The target is a DUF4129 domain-containing protein from Chryseobacterium.

Target sequence, possibly one domain of the protein: MKFEKSGDFRSAVRYQFLFVLKKLSDKKLITWNPEKTNKDYVAELQTSHLKNAFYDLSYIFDYVWYGEFTIDEESYIKFKNQYQSFKA

Starting nanobody, numbered sequentially along the chain: QVQLVESGGGLVQAGGSLRLSCAASRRTDSLKIAAWFRQAPGKEREFVAKILLKFDVATYGDSVKGRFTISRDKGKNTVYLQMDSLKPEDTAVYYCAAGDNYPLGNYPSEYDYWGQGTQVTVSS

This is the structural model for those sequences.
């Protein structure tokens, strides 16, 4: 991914999170809406497993995107692995 | 209920090292966060380090960054604080903390479970 190679891990995490939302929406597990919060999406998910998994991924996004700090590559790889292991 | 027990504190000379341990005494599969705080006499509890347990990602307070390392033993439900290049200003009671939810900040009120603390004394 271009952001990963440039060291823009903040944008890379955003892409990973948006891809999770797309997968959930494509499977009709959520209805995507720009006015919804991550809490709204947790409430729409039917199983505790999906609720817990999505809660973790949404926290990573909030932590990285709304924080005013730079994540290093080691931390990014650990976050990426969590996003890539997500199964809907 | 989760009980946390710290160990590994003691007296050490400046420049020395110590490793603190924090063991959880009962099963909980929902812990999200573990952290170390410290409190010197007459001061408020100060954030030292935290680890996002599922992700194995660590964050440090500015005063210890580069000298301290938080880690966990995935098989033993134990969290460590490796303290290197210790200074007299690191003298404090060190508390282990943990939580069932992710904190947004580094404040003591955001953590659900606390140990009783272990004394670390660094002599000059």
């Amino acid at each position: 991914m271009k952001f990963e190679k440039s060291g823009d891990f903040r944008s890379a995490v955003r892409y990973q999170f948006l891809f999770v939302l797309k997968k959930l929406s494509d499977k009709k597990l959520i209805t995507w809406n720009p006015e919804k919060t991550n809490k709204d999406y947790v409430a729409e998910l039917q199983t505790s497993h999906l609720k817990n998994a999505f809660y973790d991924l949404s926290y990573i996004f909030d932590y990285v995107w709304y924080g005013e700090f730079t994540i290093d590559e080691e931390s990014y790889i650990k976050f990426k692995n969590q996003y890539q292991s997500f199964k809907a | 209920q989760v009980q946390l027990v710290e160990s590994g504190g003691g007296l050490v000379q400046a420049g020395g090292s110590l490793r603190l341990s924090c063991a959880a005494s009962r099963r909980t599969d929902s812990l999200k966060i573990a952290a170390w705080f410290r409190q010197a006499p007459g001061k408020e509890r100060e954030f030292v380090a935290k680890i996002l347990l599922k992700f194995d990602v660590a964050t440090y307070g500015d005063s210890v960054k580069g000298r301290f390392t938080i880690s966990r033993d995935k098989g033993k439900n134990t969290v460590y604080l490796q303290m290197d290049s210790l200074k007299p200003e690191d003298t404090a009671v060190y508390y282990c903390a943990a939580g069932d939810n992710y904190p947004l900040g580094n404040y003591p009120s955001e953590y659900d479970y606390w140990g009783q603390g272990t004394q670390v004394t660094v002599s000059s």

All structures and binding changes described here are a model's predictions, not experimental observations.

Round 1 tries L52V+Y102W, and the nanobody is far less likely to bind, by the model. In the starting design, L52 in CDR2 rests against the target's Y59 and F79, while Y102 in CDR3 lies along the target's Y55, D56 and Y59 and hydrogen-bonds to that D56. Valine shortens the first side chain, and tryptophan enlarges the second and removes its hydroxyl. The model cannot place the variant reliably, so either swap could be responsible.

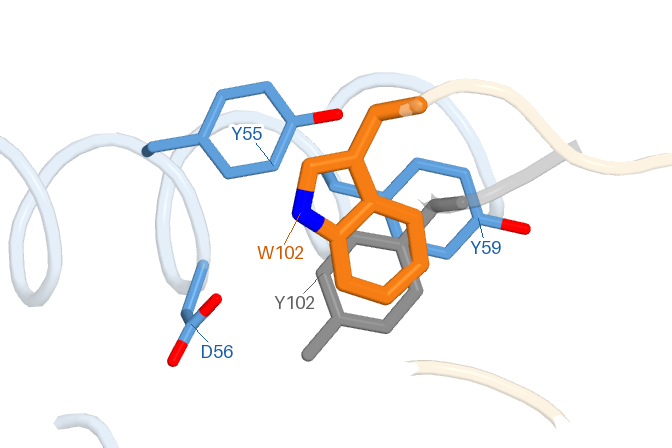
Y102W overlaid on the earlier pose near target Y55, D56 and Y59, with the old side chain gray, the new one orange and target residues blue. Each close-up shows one of several predicted models, with close polar atoms joined by dashes; the discussion ignores those that don't recur across predictions.

Round 2 changes the same positions with L52E+Y102F, which is expected to reduce affinity sharply. Again no dependable complex emerges. Glutamate would put a charge against aromatic rings, and phenylalanine lacks the hydroxyl that could bond to the target's D56. Both are plausible costs.

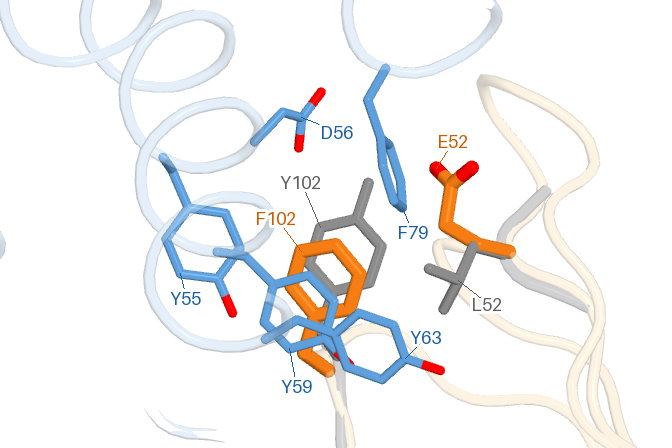
L52E and Y102F overlaid on the earlier pose, with target Y55, D56, Y59, Y63 and F79.

In round 3, F55W+G105Y comes out ahead in the prediction and becomes the parent, the design that further swaps build on. F55 in CDR2 sits against the target's D56, I60, F79 and Q82. Tryptophan keeps these neighbors, reaches K78 and adds hydrogen bonds to Q82 and, through its backbone, to K78. A larger ring with a polar NH seems suited to this partly oily, partly polar patch, although the binder's D56 loses its salt bridge to K78. Y105 in CDR3 has no consistent target contact yet, but a contribution from it cannot be excluded.

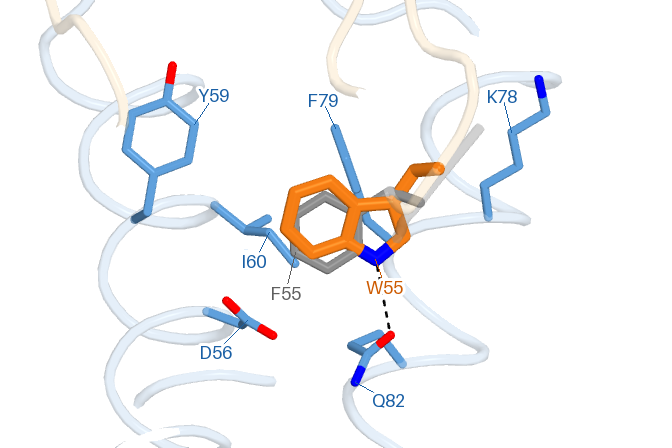
F55W among target D56, Y59, I60, K78, F79 and Q82.

Round 4 brings A58Q+Y102R, a pair that is predicted to bind more tightly and is carried forward. Arginine gives up the tyrosine's contacts with the target's Y55, stays against Y59 and forms a salt bridge with the target's D56, while the binder's K32 loses its own bridge to that residue. A long, positive side chain makes chemical sense beside a ring and an acid. Elsewhere, the binder's W55 reaches the target's Y59 and the binder's D56 regains its bridge to K78. Position 58 in CDR2 goes from grazing the target's F69 to no lasting contact, so its role is unclear.

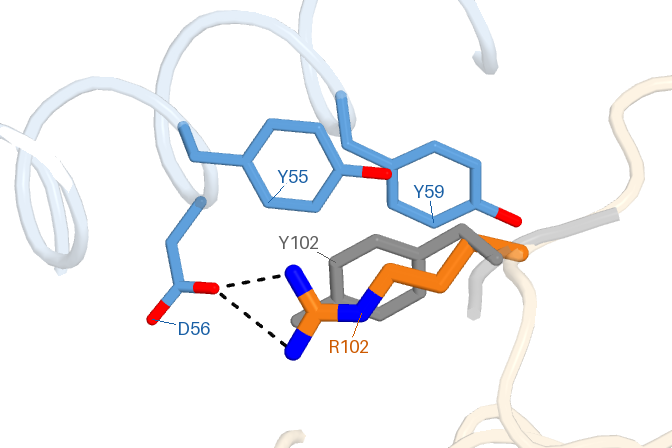
Y102R beside target Y55, D56 and Y59.

Round 5 moves to CDR1 with L31I+K32R, and the calculation disfavors it. Neither position holds a regular target contact in the parent. I31 still has none, while R32 forms a salt bridge with the target's D56, and the binder's R102 picks up the target's Y55. These gains do not explain the result, and they show that an added salt bridge is no guarantee of a better prediction.

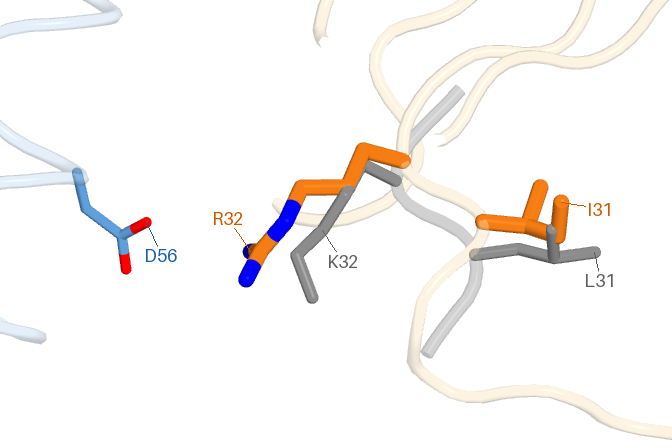
L31I and K32R, shown with target D56.

K32R returns in round 6 as K32R+N101E, which comes out behind in the prediction. R32 and the CDR3 residue E101 only brush the target's Y55, where the old residues made no persistent contact. Arginine at 32 is common to this round and the previous one, which casts suspicion on it, though it is never tested alone.

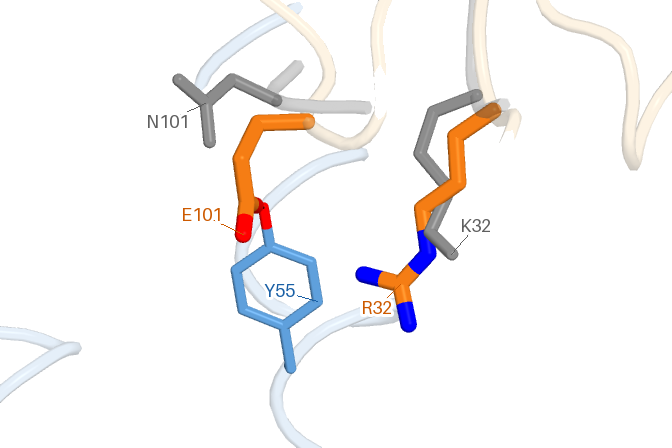
K32R and N101E near target Y55.

With W55H+R102I in round 7, the model finds binding much less likely and offers no trustworthy pose. Histidine would cover less of the target's Y59, I60 and F79 than tryptophan does, and isoleucine cannot replace the arginine's salt bridge to the target's D56. The pair probably weakens the hold of CDR2 and CDR3 at once.

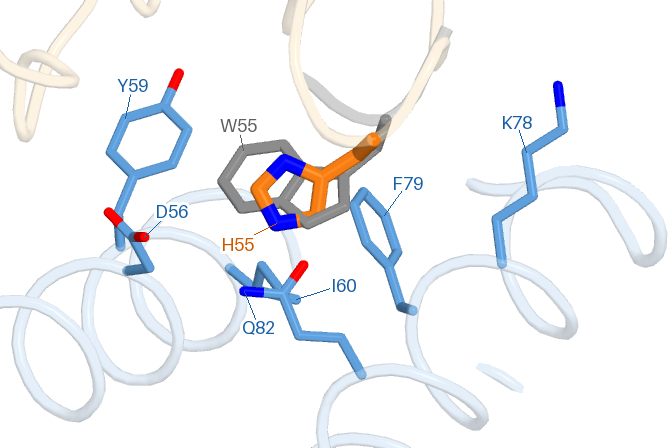
W55H with target D56, Y59, I60, K78, F79 and Q82.

Round 8 tests K50Q+V57F, both in CDR2, and the variant is predicted to bind far more weakly. Q50 keeps the lysine's contact with the target's Y63 and adds a hydrogen bond to it. V57 fits against the target's S75, K78 and F79, whereas phenylalanine leaves K78 and touches Y63. The neighboring binder D56 also loses its bridge to K78. The ring may be too bulky for this spot, though removing the charge at 50 could matter too.

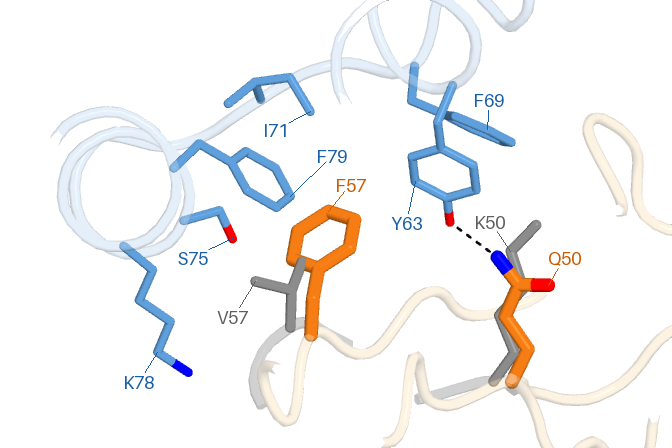
K50Q and V57F with target Y63, F69, I71, S75, K78 and F79.

In round 9, K54Y+L104F is strongly disfavored by the calculation. K54 in CDR2 forms a salt bridge with the target's D56, which tyrosine trades for a glancing touch on Q82. L104 in CDR3 nestles against the target's Y59, D62 and Y63, but phenylalanine retains only D62. Both new side chains are larger, yet each engages less of the target.

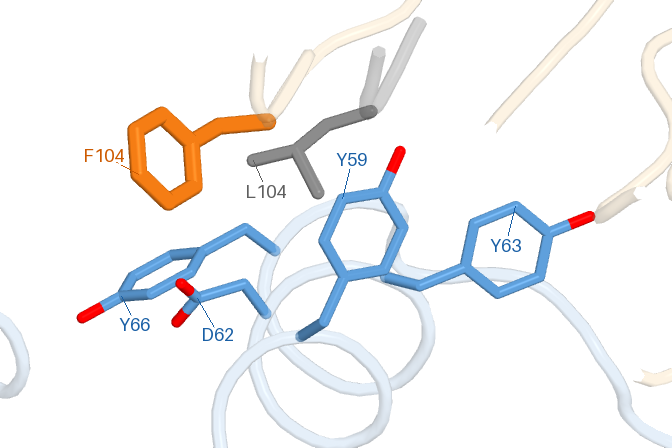
L104F beside target Y59, D62, Y63 and Y66.

Round 10, R102A+L104M, is expected to reduce affinity. Methionine keeps the leucine's contacts with the target's Y59, D62 and Y63. Alanine still touches Y59 but has no charge to offer the target's D56. The missing salt bridge is the visible difference, although the more flexible methionine may carry a cost of its own.

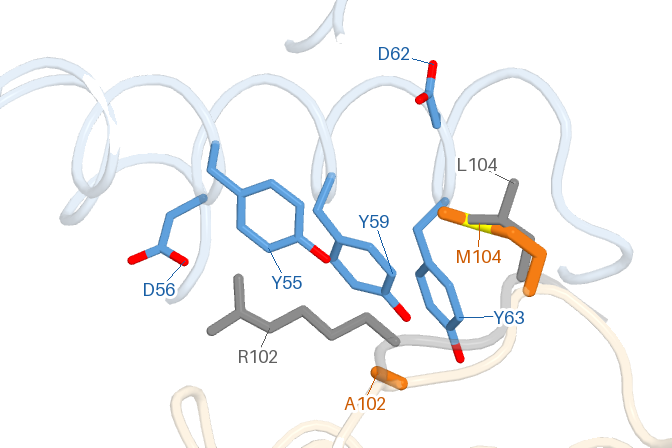
R102A and L104M with target Y55, D56, Y59, D62 and Y63.

Round 11 alters adjacent CDR3 residues with P103D+L104P and falls far behind in the prediction. The backbone hydrogen bond from position 103 to the target's Y59 disappears, as do all the contacts of position 104. The salt bridges made by the binder's R102 and D56 go as well, while its K50 gains the target's F69. Shifting the proline along by one residue may reshape the loop, and aspartate adds negative charge near an already acidic surface.

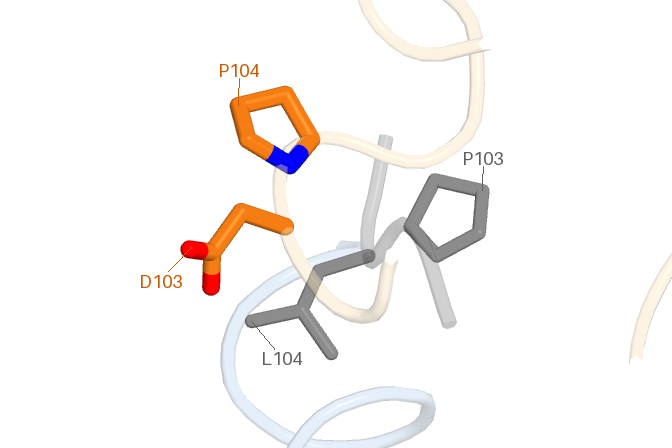
P103D and L104P, with the old binder overlaid on the new pose and no target residue near enough to draw.

V57K+N106D, in round 12, is much less likely to bind, by the model, which settles on no credible pose. Lysine would replace a compact hydrophobic side chain with a long positive one beside the target's K78, a likely source of repulsion. N106 in CDR3 has no stable target contact in this parent, so the effect of making it acidic is hard to judge.

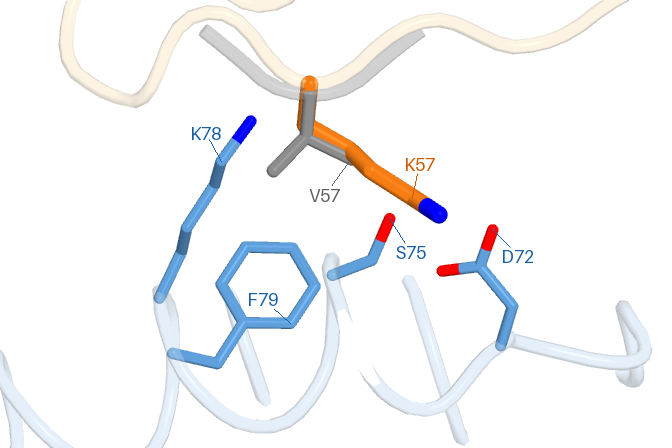
V57K overlaid on the earlier pose, with target D72, S75, K78 and F79.

For round 13 the swaps are D56Q+R102V, and the calculation disfavors them heavily. The binder's Q56 keeps the backbone hydrogen bond to the target's K78 but cannot form a salt bridge. V102 touches the target's Y59 and Y63 and gives up the bridge to its D56. The binder's L52, P103 and L104 all lose hold of Y59, suggesting that the damage spreads well beyond the neutralized charges.

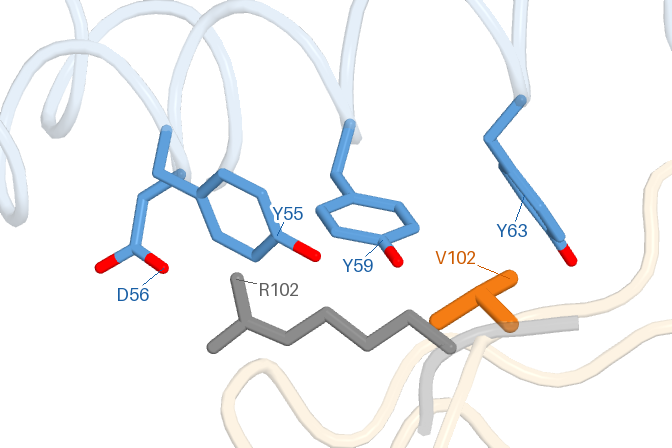
R102V with target Y55, D56, Y59 and Y63.

Round 14 tries R102Y+L104G, which is predicted to bind more weakly. The restored tyrosine recovers its earlier contacts with the target's Y55, D56 and Y59, and the binder's K32 bridges to that D56 again. Glycine, however, leaves Y59, D62 and Y63 and only skims the target's E68, while the binder's D56 loses its bridge to K78. Both removing the leucine and undoing the arginine may contribute.

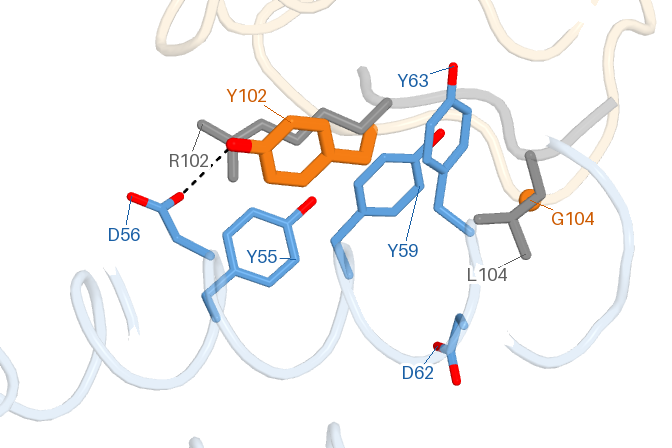
R102Y and L104G with target Y55, D56, Y59, D62 and Y63.

In round 15, D29S+P103V is expected to enhance affinity, and it becomes the new parent. Valine preserves the backbone hydrogen bond to the target's Y59, so that bond does not require proline. The binder's R102 leaves its salt bridge with the target's D56 and engages Y55, including its backbone, while the binder's K32 also meets Y55. Valine may let the loop settle differently. Position 29 in CDR1 stays off the interface, though losing a negative charge could help against this acidic patch.

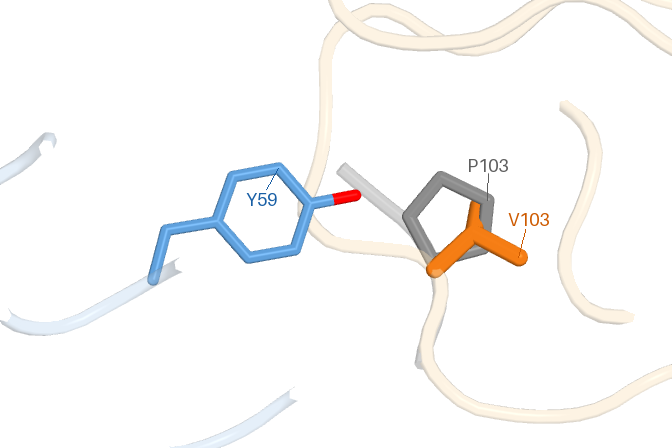
P103V next to target Y59.

Round 16 adds G99S+R102K, which is favored by the calculation and kept. In the parent, R102 now hydrogen-bonds to the target's S58 and forms a salt bridge with D62. Lysine retains both, along with contacts to the target's Y55 and Y59, so the slimmer positive side chain appears sufficient. S99 in CDR3 makes no sustained target contact. The binder's T59 loses a hydrogen bond to Y63, and its Y105 and N106 lose interactions with the target's E68, so the contacts do not account for the gain.

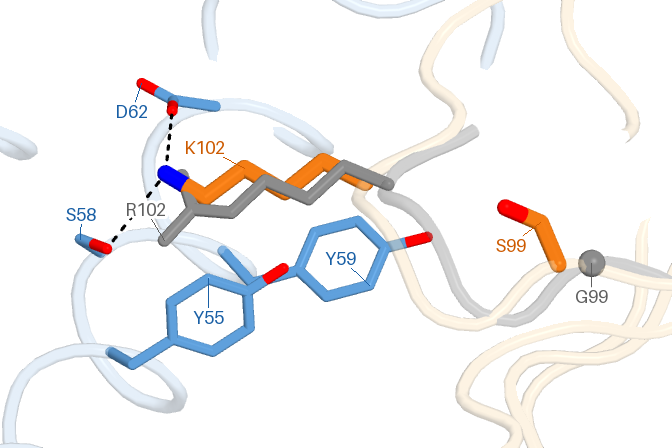
G99S and R102K with target Y55, S58, Y59 and D62.

Round 17 pairs L52V+W55E, and binding becomes far less likely, by the model, with no reliable placement. In the parent, L52 touches the target's Y59, Y63 and F79, and W55 covers the adjoining surface. Valine shortens the leucine, while glutamate replaces a broad ring with a negative charge near the target's I60, F79 and acidic D56. Together they probably dismantle the hydrophobic center of the interface.

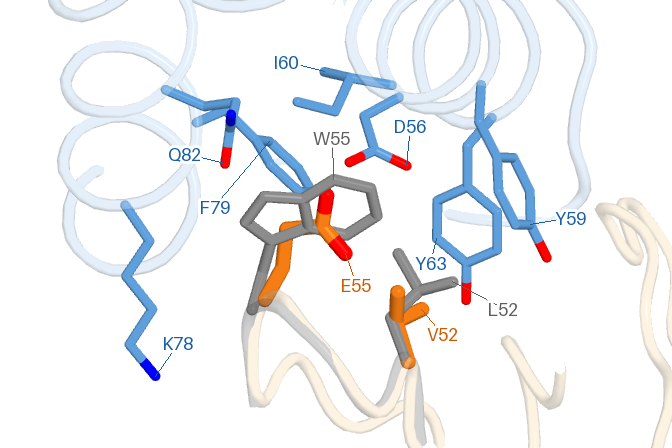
L52V and W55E overlaid on the earlier pose, with target D56, Y59, I60, Y63, K78, F79 and Q82.

Round 18, D56E+V57A, is expected to reduce affinity greatly. The binder's E56 keeps the backbone hydrogen bond to K78, but alanine holds only F79 of the valine's target neighbors F69, S75, K78 and F79. The binder's T59 gains contacts with Y63 and F69, while K50 and L104 lose hydrogen bonds to the target's E68 and K102 loses its bond to S58. Alanine seems too small to fill the site, although the longer acid may share the blame.

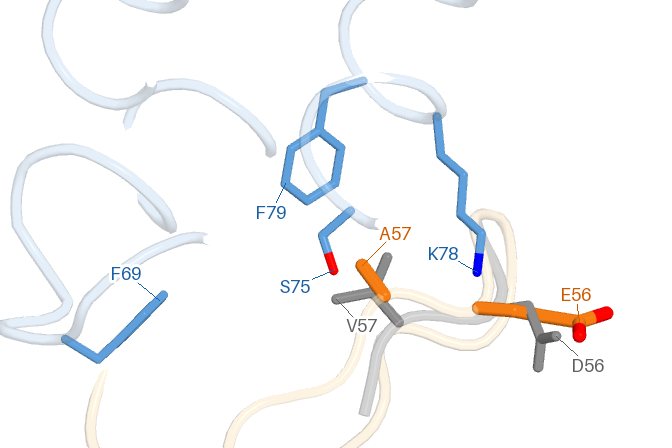
D56E and V57A with target F69, S75, K78 and F79.

The best design overall is the one from round 16. It carries D29S+F55W+A58Q+G99S+Y102K+P103V+G105Y, has a confidently modelled interface and is predicted to bind far more tightly than the start.

Final sequence: QVQLVESGGGLVQAGGSLRLSCAASRRTSSLKIAAWFRQAPGKEREFVAKILLKWDVQTYGDSVKGRFTISRDKGKNTVYLQMDSLKPEDTAVYYCAASDNKVLYNYPSEYDYWGQGTQVTVSS

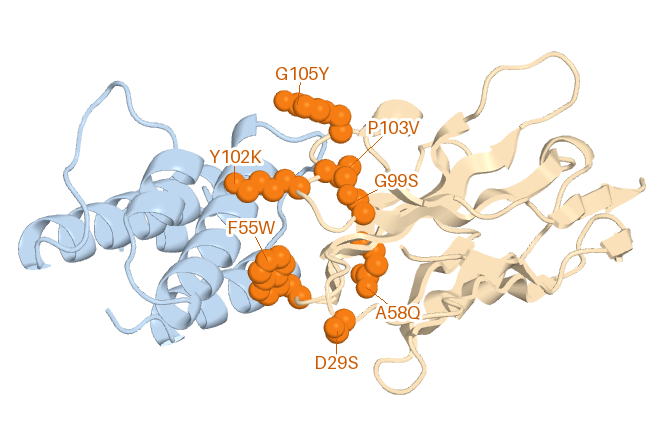
The whole final complex, with the target pale blue, the binder pale orange and side chains that differ from the start as orange spheres.

Against this target, the predictions favor a hydrophobic CDR2 surface fitted to the helical face around Y59, I60, Y63 and F79. That means leucine at binder position 52, tryptophan at 55, where it can also hydrogen-bond to the target's Q82, and a compact valine at 57. Around this center, the binder's K32 and K54 pair with the target's D56, K50 reaches Y63 and the backbone of E68, and the binder's D56 holds K78 through its backbone.

In CDR3, the predictions favor a long positive side chain at 102, with lysine spanning the target's Y55, S58, Y59 and D62. Valine at 103 keeps a backbone bond to Y59, and leucine at 104 fits against Y59, D62 and Y63. Y105 and N106 extend the interface onto the target's Y66, G67 and E68.

The disfavored designs suggest avoiding smaller or acidic residues at 52 and 55, a larger, smaller or charged residue at 57, short nonpolar side chains at 102, and a ring, proline or glycine at 104. Arginine at 32, tyrosine at 54, aspartate at 103 and replacements for the binder's D56 also appear only in designs that fall behind. Because every swap comes with a partner, these preferences are inferences, and the predictions support the combination more firmly than any single residue.